A binder for this site on tyrocidine synthase 3 faces a mixed surface: greasy helical side chains lie beside charged groups and exposed loop backbone. Covering the former sheds water favorably, while covering the latter is costly unless they find new partners.

Target sequence: MEATRTTTATAVRDVIAPLWCEALNVPEVADGDDFFALGGHSLAALHVMAAVEQTYQVELGGMRDIWENPTLGAFVAVVAALVAA

Starting 73-residue minibinder: SASSALSEEDKELVRRLFRRRARRFVRELKERGEDEIDEESLEEFEDYFRDAIEENEEIREIFKEVVEEIKSS

Predicted complex (target, then binder):
Amino acid sequence: MEATRTTTATAVRDVIAPLWCEALNVPEVADGDDFFALGGHSLAALHVMAAVEQTYQVELGGMRDIWENPTLGAFVAVVAALVAA
Amino acid sequence: SASSALSEEDKELVRRLFRRRARRFVRELKERGEDEIDEESLEEFEDYFRDAIEENEEIREIFKEVVEEIKSS
């Protein structure tokens, strides 16, 4: 069902975008924004990953999830896939 | 602001993350038939977190605690 898939990704985005804002100390982020271009460091990435794992009770693969998926949209897609499984 | 000083909530979140990764790491070693944790395996585990460990001494201390826990298990 297309609506279910869209709702899941939208819900994940609504959780992750604020986490990025807090970790990066910026007021907002867009899908195309690159975590590292916004000043992200490994500490900020760990903080985001810890919060995601606590929220959804999933296990991320480590720093590679952000290195390989550095834009907000790409990272949201990774997390949404884990949550939907 | 003070990026090197973590709140107690932040430390607990990082601690939970490291412990989850450590449990997964140990499980993967056992699935490969490795019952002992050698230096090469520890370097692989540390590599996932190395930048954060180098950037923050409190995170480094938490990592050391988790490493001691899995070596004692």

Nothing here is measured; all structures and outcomes are a model's predictions. Each variant is built on and compared with the reference, the best design so far. Residues belong to the binder unless marked as the target's.

Q: Asp51, in helix 2, has no assignable contacts because the starting design lacks a reliable pose. If Asp51→Glu were the only difference, would binding remain the same?

A: No, it is predicted to increase greatly, and this variant becomes the reference. Glu51 rests against target Met63, Arg64 and Trp67. An acid plausibly suits that arginine's neighborhood, but the contacts cannot show why the longer acid helps here.

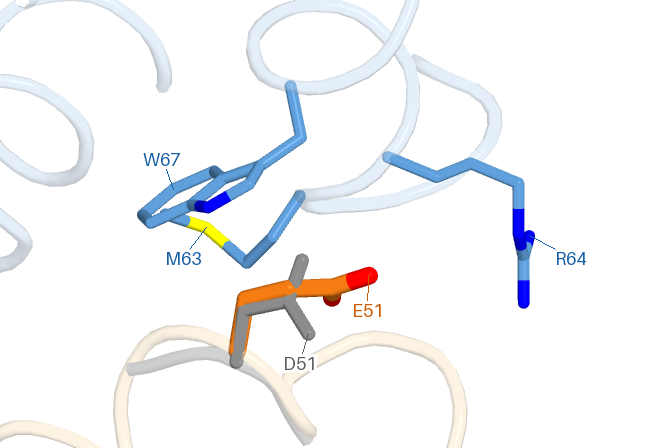
Asp51→Glu (old side chain gray, overlaid on the new pose; new orange) beside target Met63, Arg64 and Trp67 (blue). Only one of the repeated predictions is pictured each time, with dashes for its possible hydrogen bonds; the text follows the consensus of the predictions, so the two can differ.

Q: Leu17, in helix 1, touches target Leu46 and Ala50. What happens to affinity when Leu17→Phe is introduced?

A: Predicted affinity falls sharply, so leucine stays. The ring adds target Met49 and Glu53, but Arg21 loses its salt bridge to target Glu59, and Tyr48 its hydrogen bond to target Glu53. The bulk may disrupt these polar pairings.

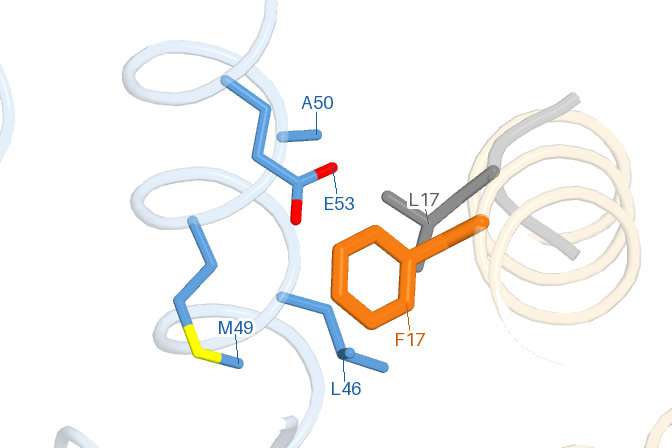
Leu17→Phe with target Leu46, Met49, Ala50 and Glu53.

Q: Leu13, in helix 1, touches target His47. Could you tell me whether Leu13→Phe loses or gains affinity?

A: It gains greatly in predicted affinity and becomes the reference. Phe13 spans target Leu46, His47 and Ala50, so the broad ring probably buries more of that helix.

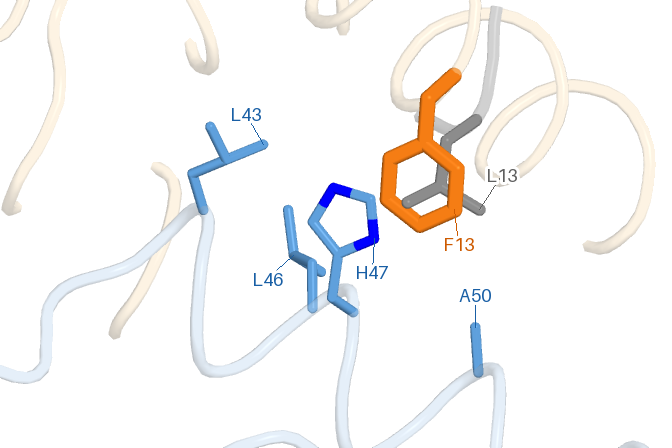
Leu13→Phe with target Leu43, Leu46, His47 and Ala50.

Q: Glu51 meets target Met63, Arg64 and Trp67, while loop residue Asn56 grazes target Ser42. Does the variant with Glu51→Val and Asn56→Val hold on more tightly?

A: Seemingly not; its modelled grip loosens, and neither is kept. Val51 loses target Arg64, Val56 has no lasting contact, and Ala52 loses its backbone hydrogen bond to target Ser42. Either replacement could be responsible.

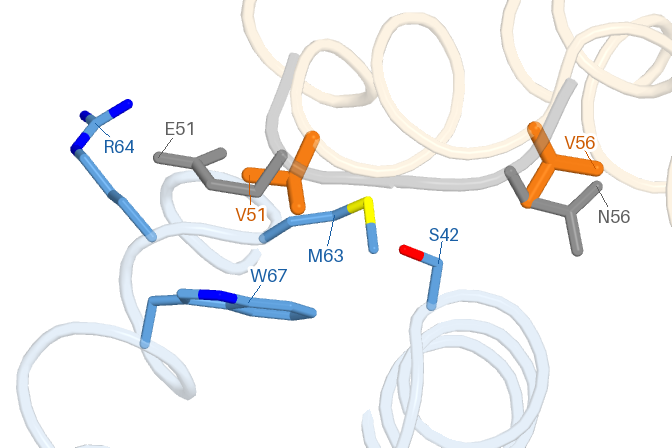
Glu51→Val and Asn56→Val with target Ser42, Met63, Arg64 and Trp67.

Q: Glu28, in helix 1, has no stable contact; Phe49, in helix 2, touches target Leu46. Do Glu28→Lys and Phe49→Trp make the binder stickier?

A: Yes, it is predicted to be stickier, and both enter the reference. Lys28 forms a salt bridge with target Glu59, while Trp49 covers target Leu46, Met49 and Met63. Charge pairing and wider burial may both help, but their contributions cannot be separated.

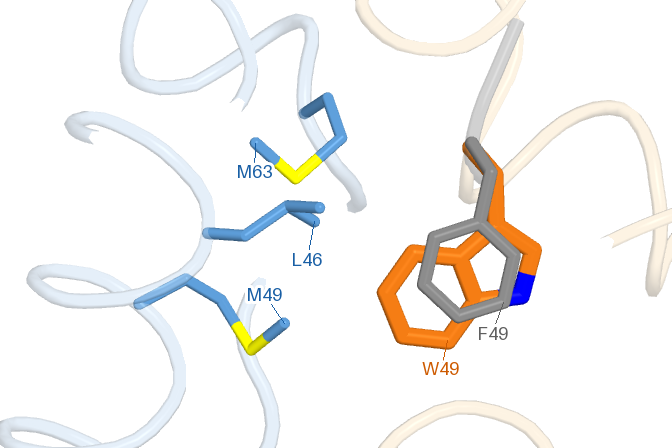
Phe49→Trp with target Leu46, Met49 and Met63.

Q: Phe13 now lies against target Leu43, Leu46 and His47. Would Phe13→Tyr make the binder better?

A: Probably not; it looks unchanged in the model, and phenylalanine stays. Tyr13 retains only target His47, so an aromatic ring may matter more than its exact contacts.

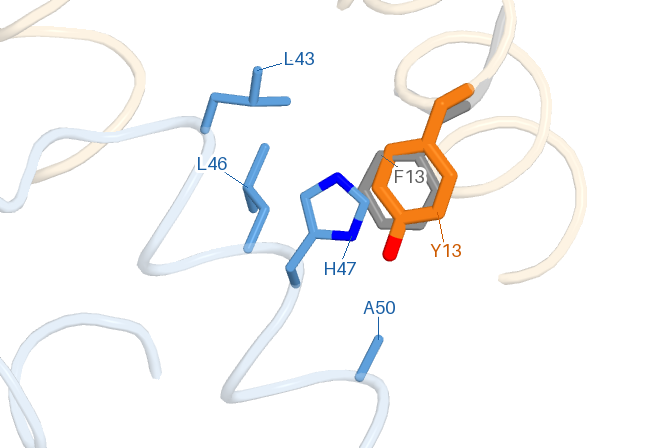
Phe13→Tyr with target Leu43, Leu46, His47 and Ala50.

Q: If Phe13→Ser, at that same patch, were the only difference from the reference, would binding remain the same?

A: No, it is predicted to decrease greatly, and serine is dropped. Ser13 merely brushes target His47, while Leu17 and Trp49 lose target Met49. A small polar group likely leaves the patch uncovered.

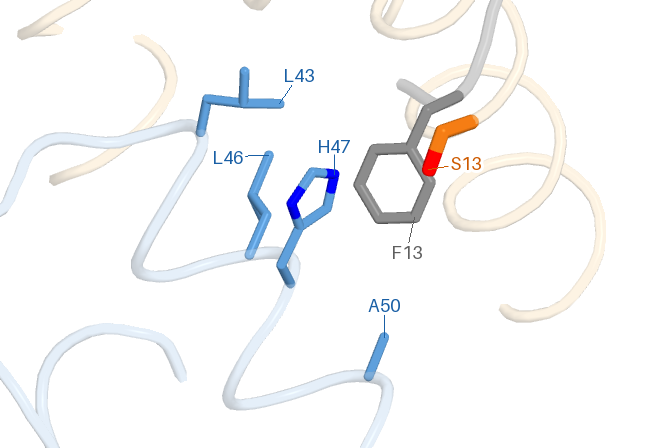
Phe13→Ser with target Leu43, Leu46, His47 and Ala50.

Q: What happens to affinity when Phe13→Leu restores the original residue at this patch?

A: Computed affinity falls steeply, so Phe13 remains. Leu13 reaches only target His47. Greasiness alone apparently cannot substitute for a flat ring.

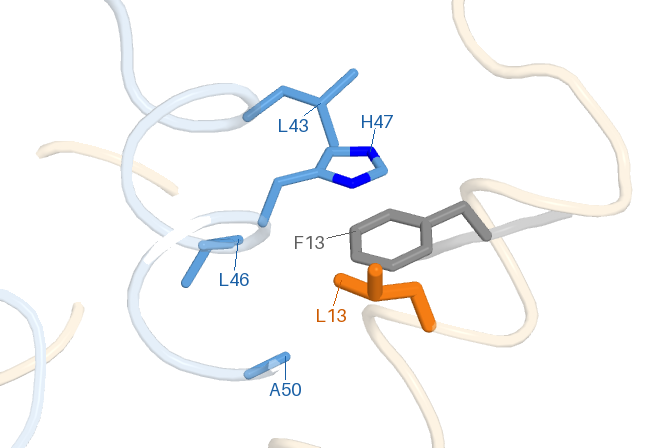
Phe13→Leu with target Leu43, Leu46, His47 and Ala50.

Q: Glu51 touches target Met63, Arg64 and Trp67 and hydrogen-bonds to that arginine's backbone. Does Glu51→Leu lose or gain affinity?

A: It loses heavily in predicted affinity and is discarded. Leu51 keeps target Met63 and Trp67 but loses the arginine, probably because a hydrocarbon side chain cannot accept a hydrogen bond.

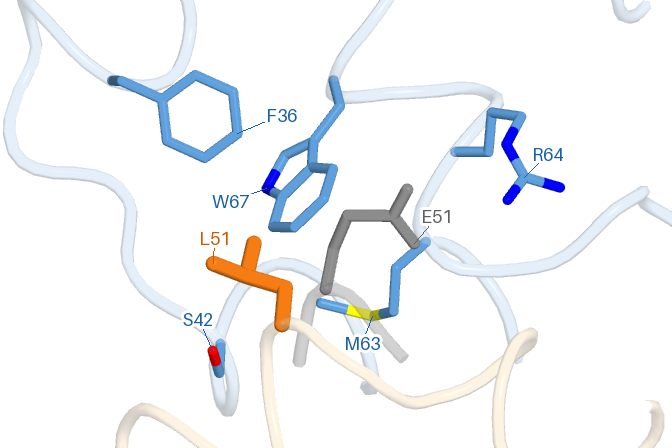
Glu51→Leu with target Met63, Arg64 and Trp67.

Q: Tyr48, in helix 2, hydrogen-bonds to target Glu53, lines the target's Glu59–Gly62 loop and pairs backbones with target Met63. With Glu51 placed as before, do Tyr48→Arg and Glu51→Ile tighten the hold?

A: Seemingly not; the predicted grip loosens, and the reference stands. Arg48 keeps the backbone pairing and forms a salt bridge with target Glu59, but loses target Glu53 and much of the loop. Ile51 loses target Arg64. Either loss may contribute.

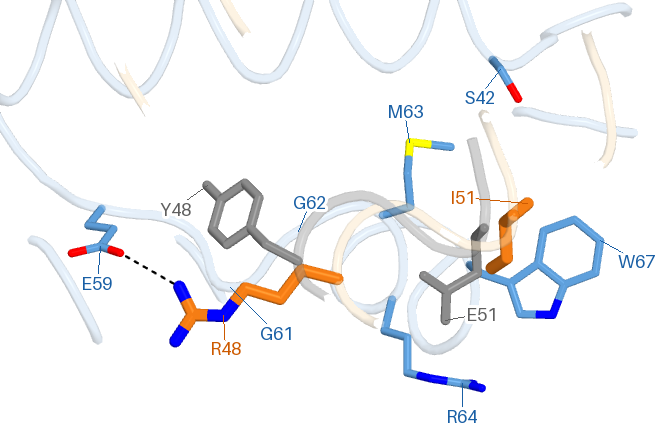
Tyr48→Arg and Glu51→Ile with target Glu59, Gly61, Met63, Arg64 and Trp67.

Q: Neither Lys30, in helix 1, nor loop residue Glu36 consistently touches the target. Do Lys30→Arg and Glu36→Ser make the binder stickier?

A: No, it is modelled as about equally sticky, and neither is adopted. Both new residues also stay off the interface, which likely explains the result.

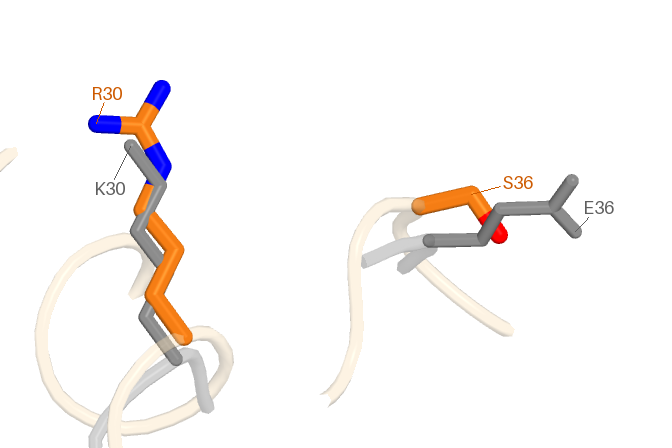
Lys30→Arg and Glu36→Ser, with no target residue near enough to draw.

Q: Leu17 now sits against target Leu46 and Met49. Would Leu17→Asn make the binder better?

A: Probably not; the prediction is worse, so leucine stays. Asn17 only skims target Leu46 and Ala50. Its polar amide seems a poor match for this nonpolar surface.

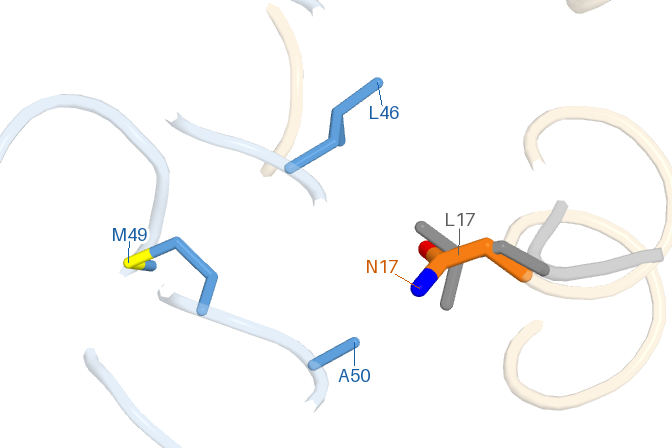
Leu17→Asn with target Leu46, Met49 and Ala50.

Q: Asn56 grazes target Ser42, and Ile59, in helix 3, contacts target Ser42 and Leu46. If Asn56→Met and Ile59→Asn were the only differences, would binding remain the same?

A: No, it is expected to decrease greatly, and both are dropped. Met56 finds no steady partner, and Asn59 hardly reaches target Ser42. Val14 and Phe18 also lose target Leu46. Uncovering that leucine may be the cost, though neither replacement is tested alone.

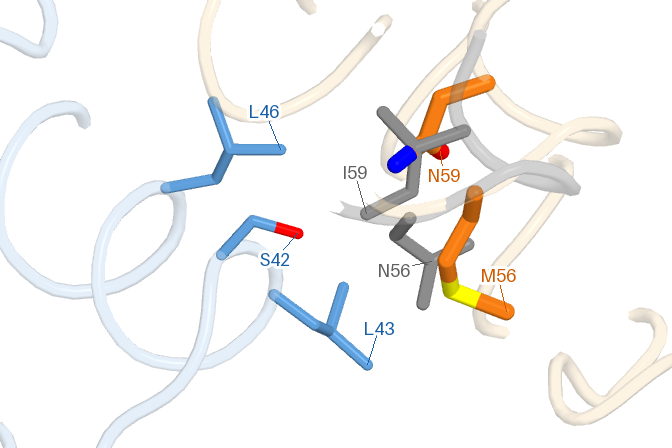
Ile59→Asn and Asn56→Met with target Ser42, Leu43 and Leu46.

Q: Val14, in helix 1, touches target Leu46, and Glu51 meets target Met63, Arg64 and Trp67. What happens to affinity with Val14→Ala and Glu51→Arg?

A: Predicted affinity falls sharply, and neither is retained. Ala14 has no lasting contact, and Arg51 loses target Arg64. Reduced packing, repulsion between the arginines, or both could be responsible.

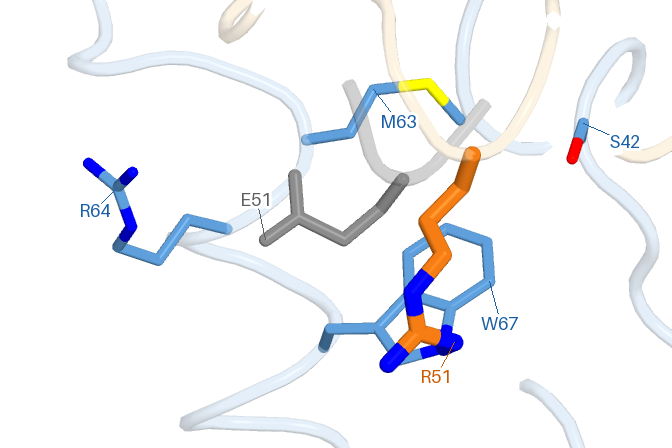
Glu51→Arg with target Ser42, Met63, Arg64 and Trp67.

Q: Tyr48 lines the target's loop and bonds to target Glu53 and Met63. Could you tell me whether Tyr48→Glu loses or gains affinity?

A: It loses a great deal of computed affinity, so tyrosine stays. Glu48 keeps only target Gly61 and the backbone bond to target Met63, while Asp47 loses its salt bridge to target Arg64. An acid is probably unwelcome near target Glu53 and Glu59, and covers less than the ring.

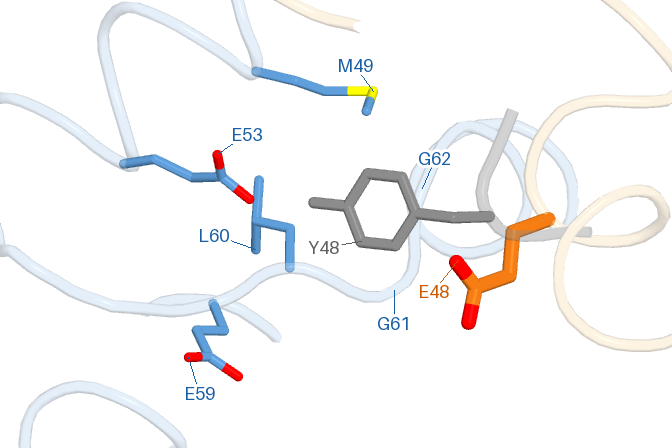
Tyr48→Glu with target Met49, Glu53 and Glu59–Gly62.

Q: Glu51 still touches target Met63, Arg64 and Trp67. Would Glu51→Asp make the binder better?

A: Probably not; the prediction looks unchanged, and glutamate stays. Asp51 keeps target Trp67 and the hydrogen bond to target Arg64's backbone. Either acid apparently serves now, perhaps because the other retained replacements steady the pose.

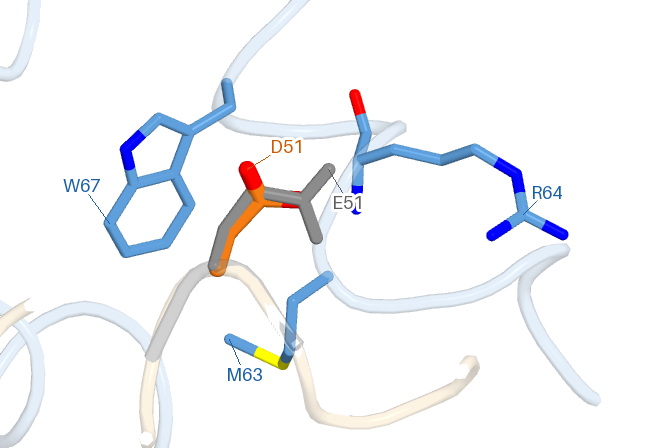
Glu51→Asp with target Met63, Arg64 and Trp67.

The best design carries Leu13→Phe, Glu28→Lys, Phe49→Trp and Asp51→Glu. It is predicted to be far better than the start, with a confidently modelled interface.

Final sequence: SASSALSEEDKEFVRRLFRRRARRFVRKLKERGEDEIDEESLEEFEDYWREAIEENEEIREIFKEVVEEIKSS

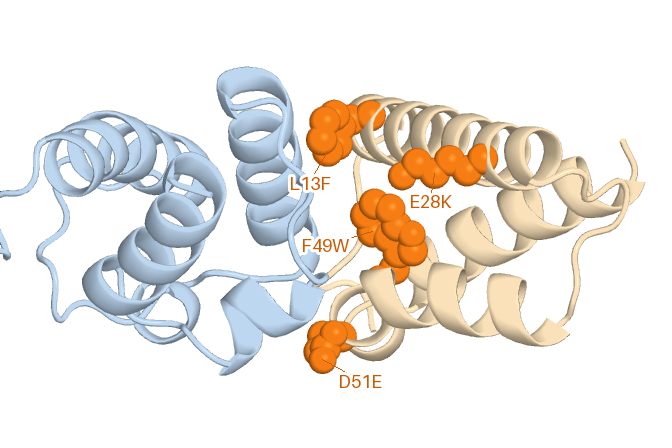
The final complex, target pale blue and binder pale orange, with changed side chains as orange spheres.

The predictions favor nonpolar cover for the target helix around its Leu46: an aromatic ring at binder position 13, and leucine at 17 rather than a bulkier or polar residue. Val14, Trp49 and Ile59 complete this cover, though each is varied only alongside another replacement.

Around it, they favor Tyr48 along the target's loop and an acid at 51 that bonds to target Arg64's backbone. Arg21, Arg24 and Lys28 supply positive partners for target Glu53 and Glu59. The predictions argue against serine or leucine at 13, an acid at 48, and trading the acid at 51 for a hydrocarbon.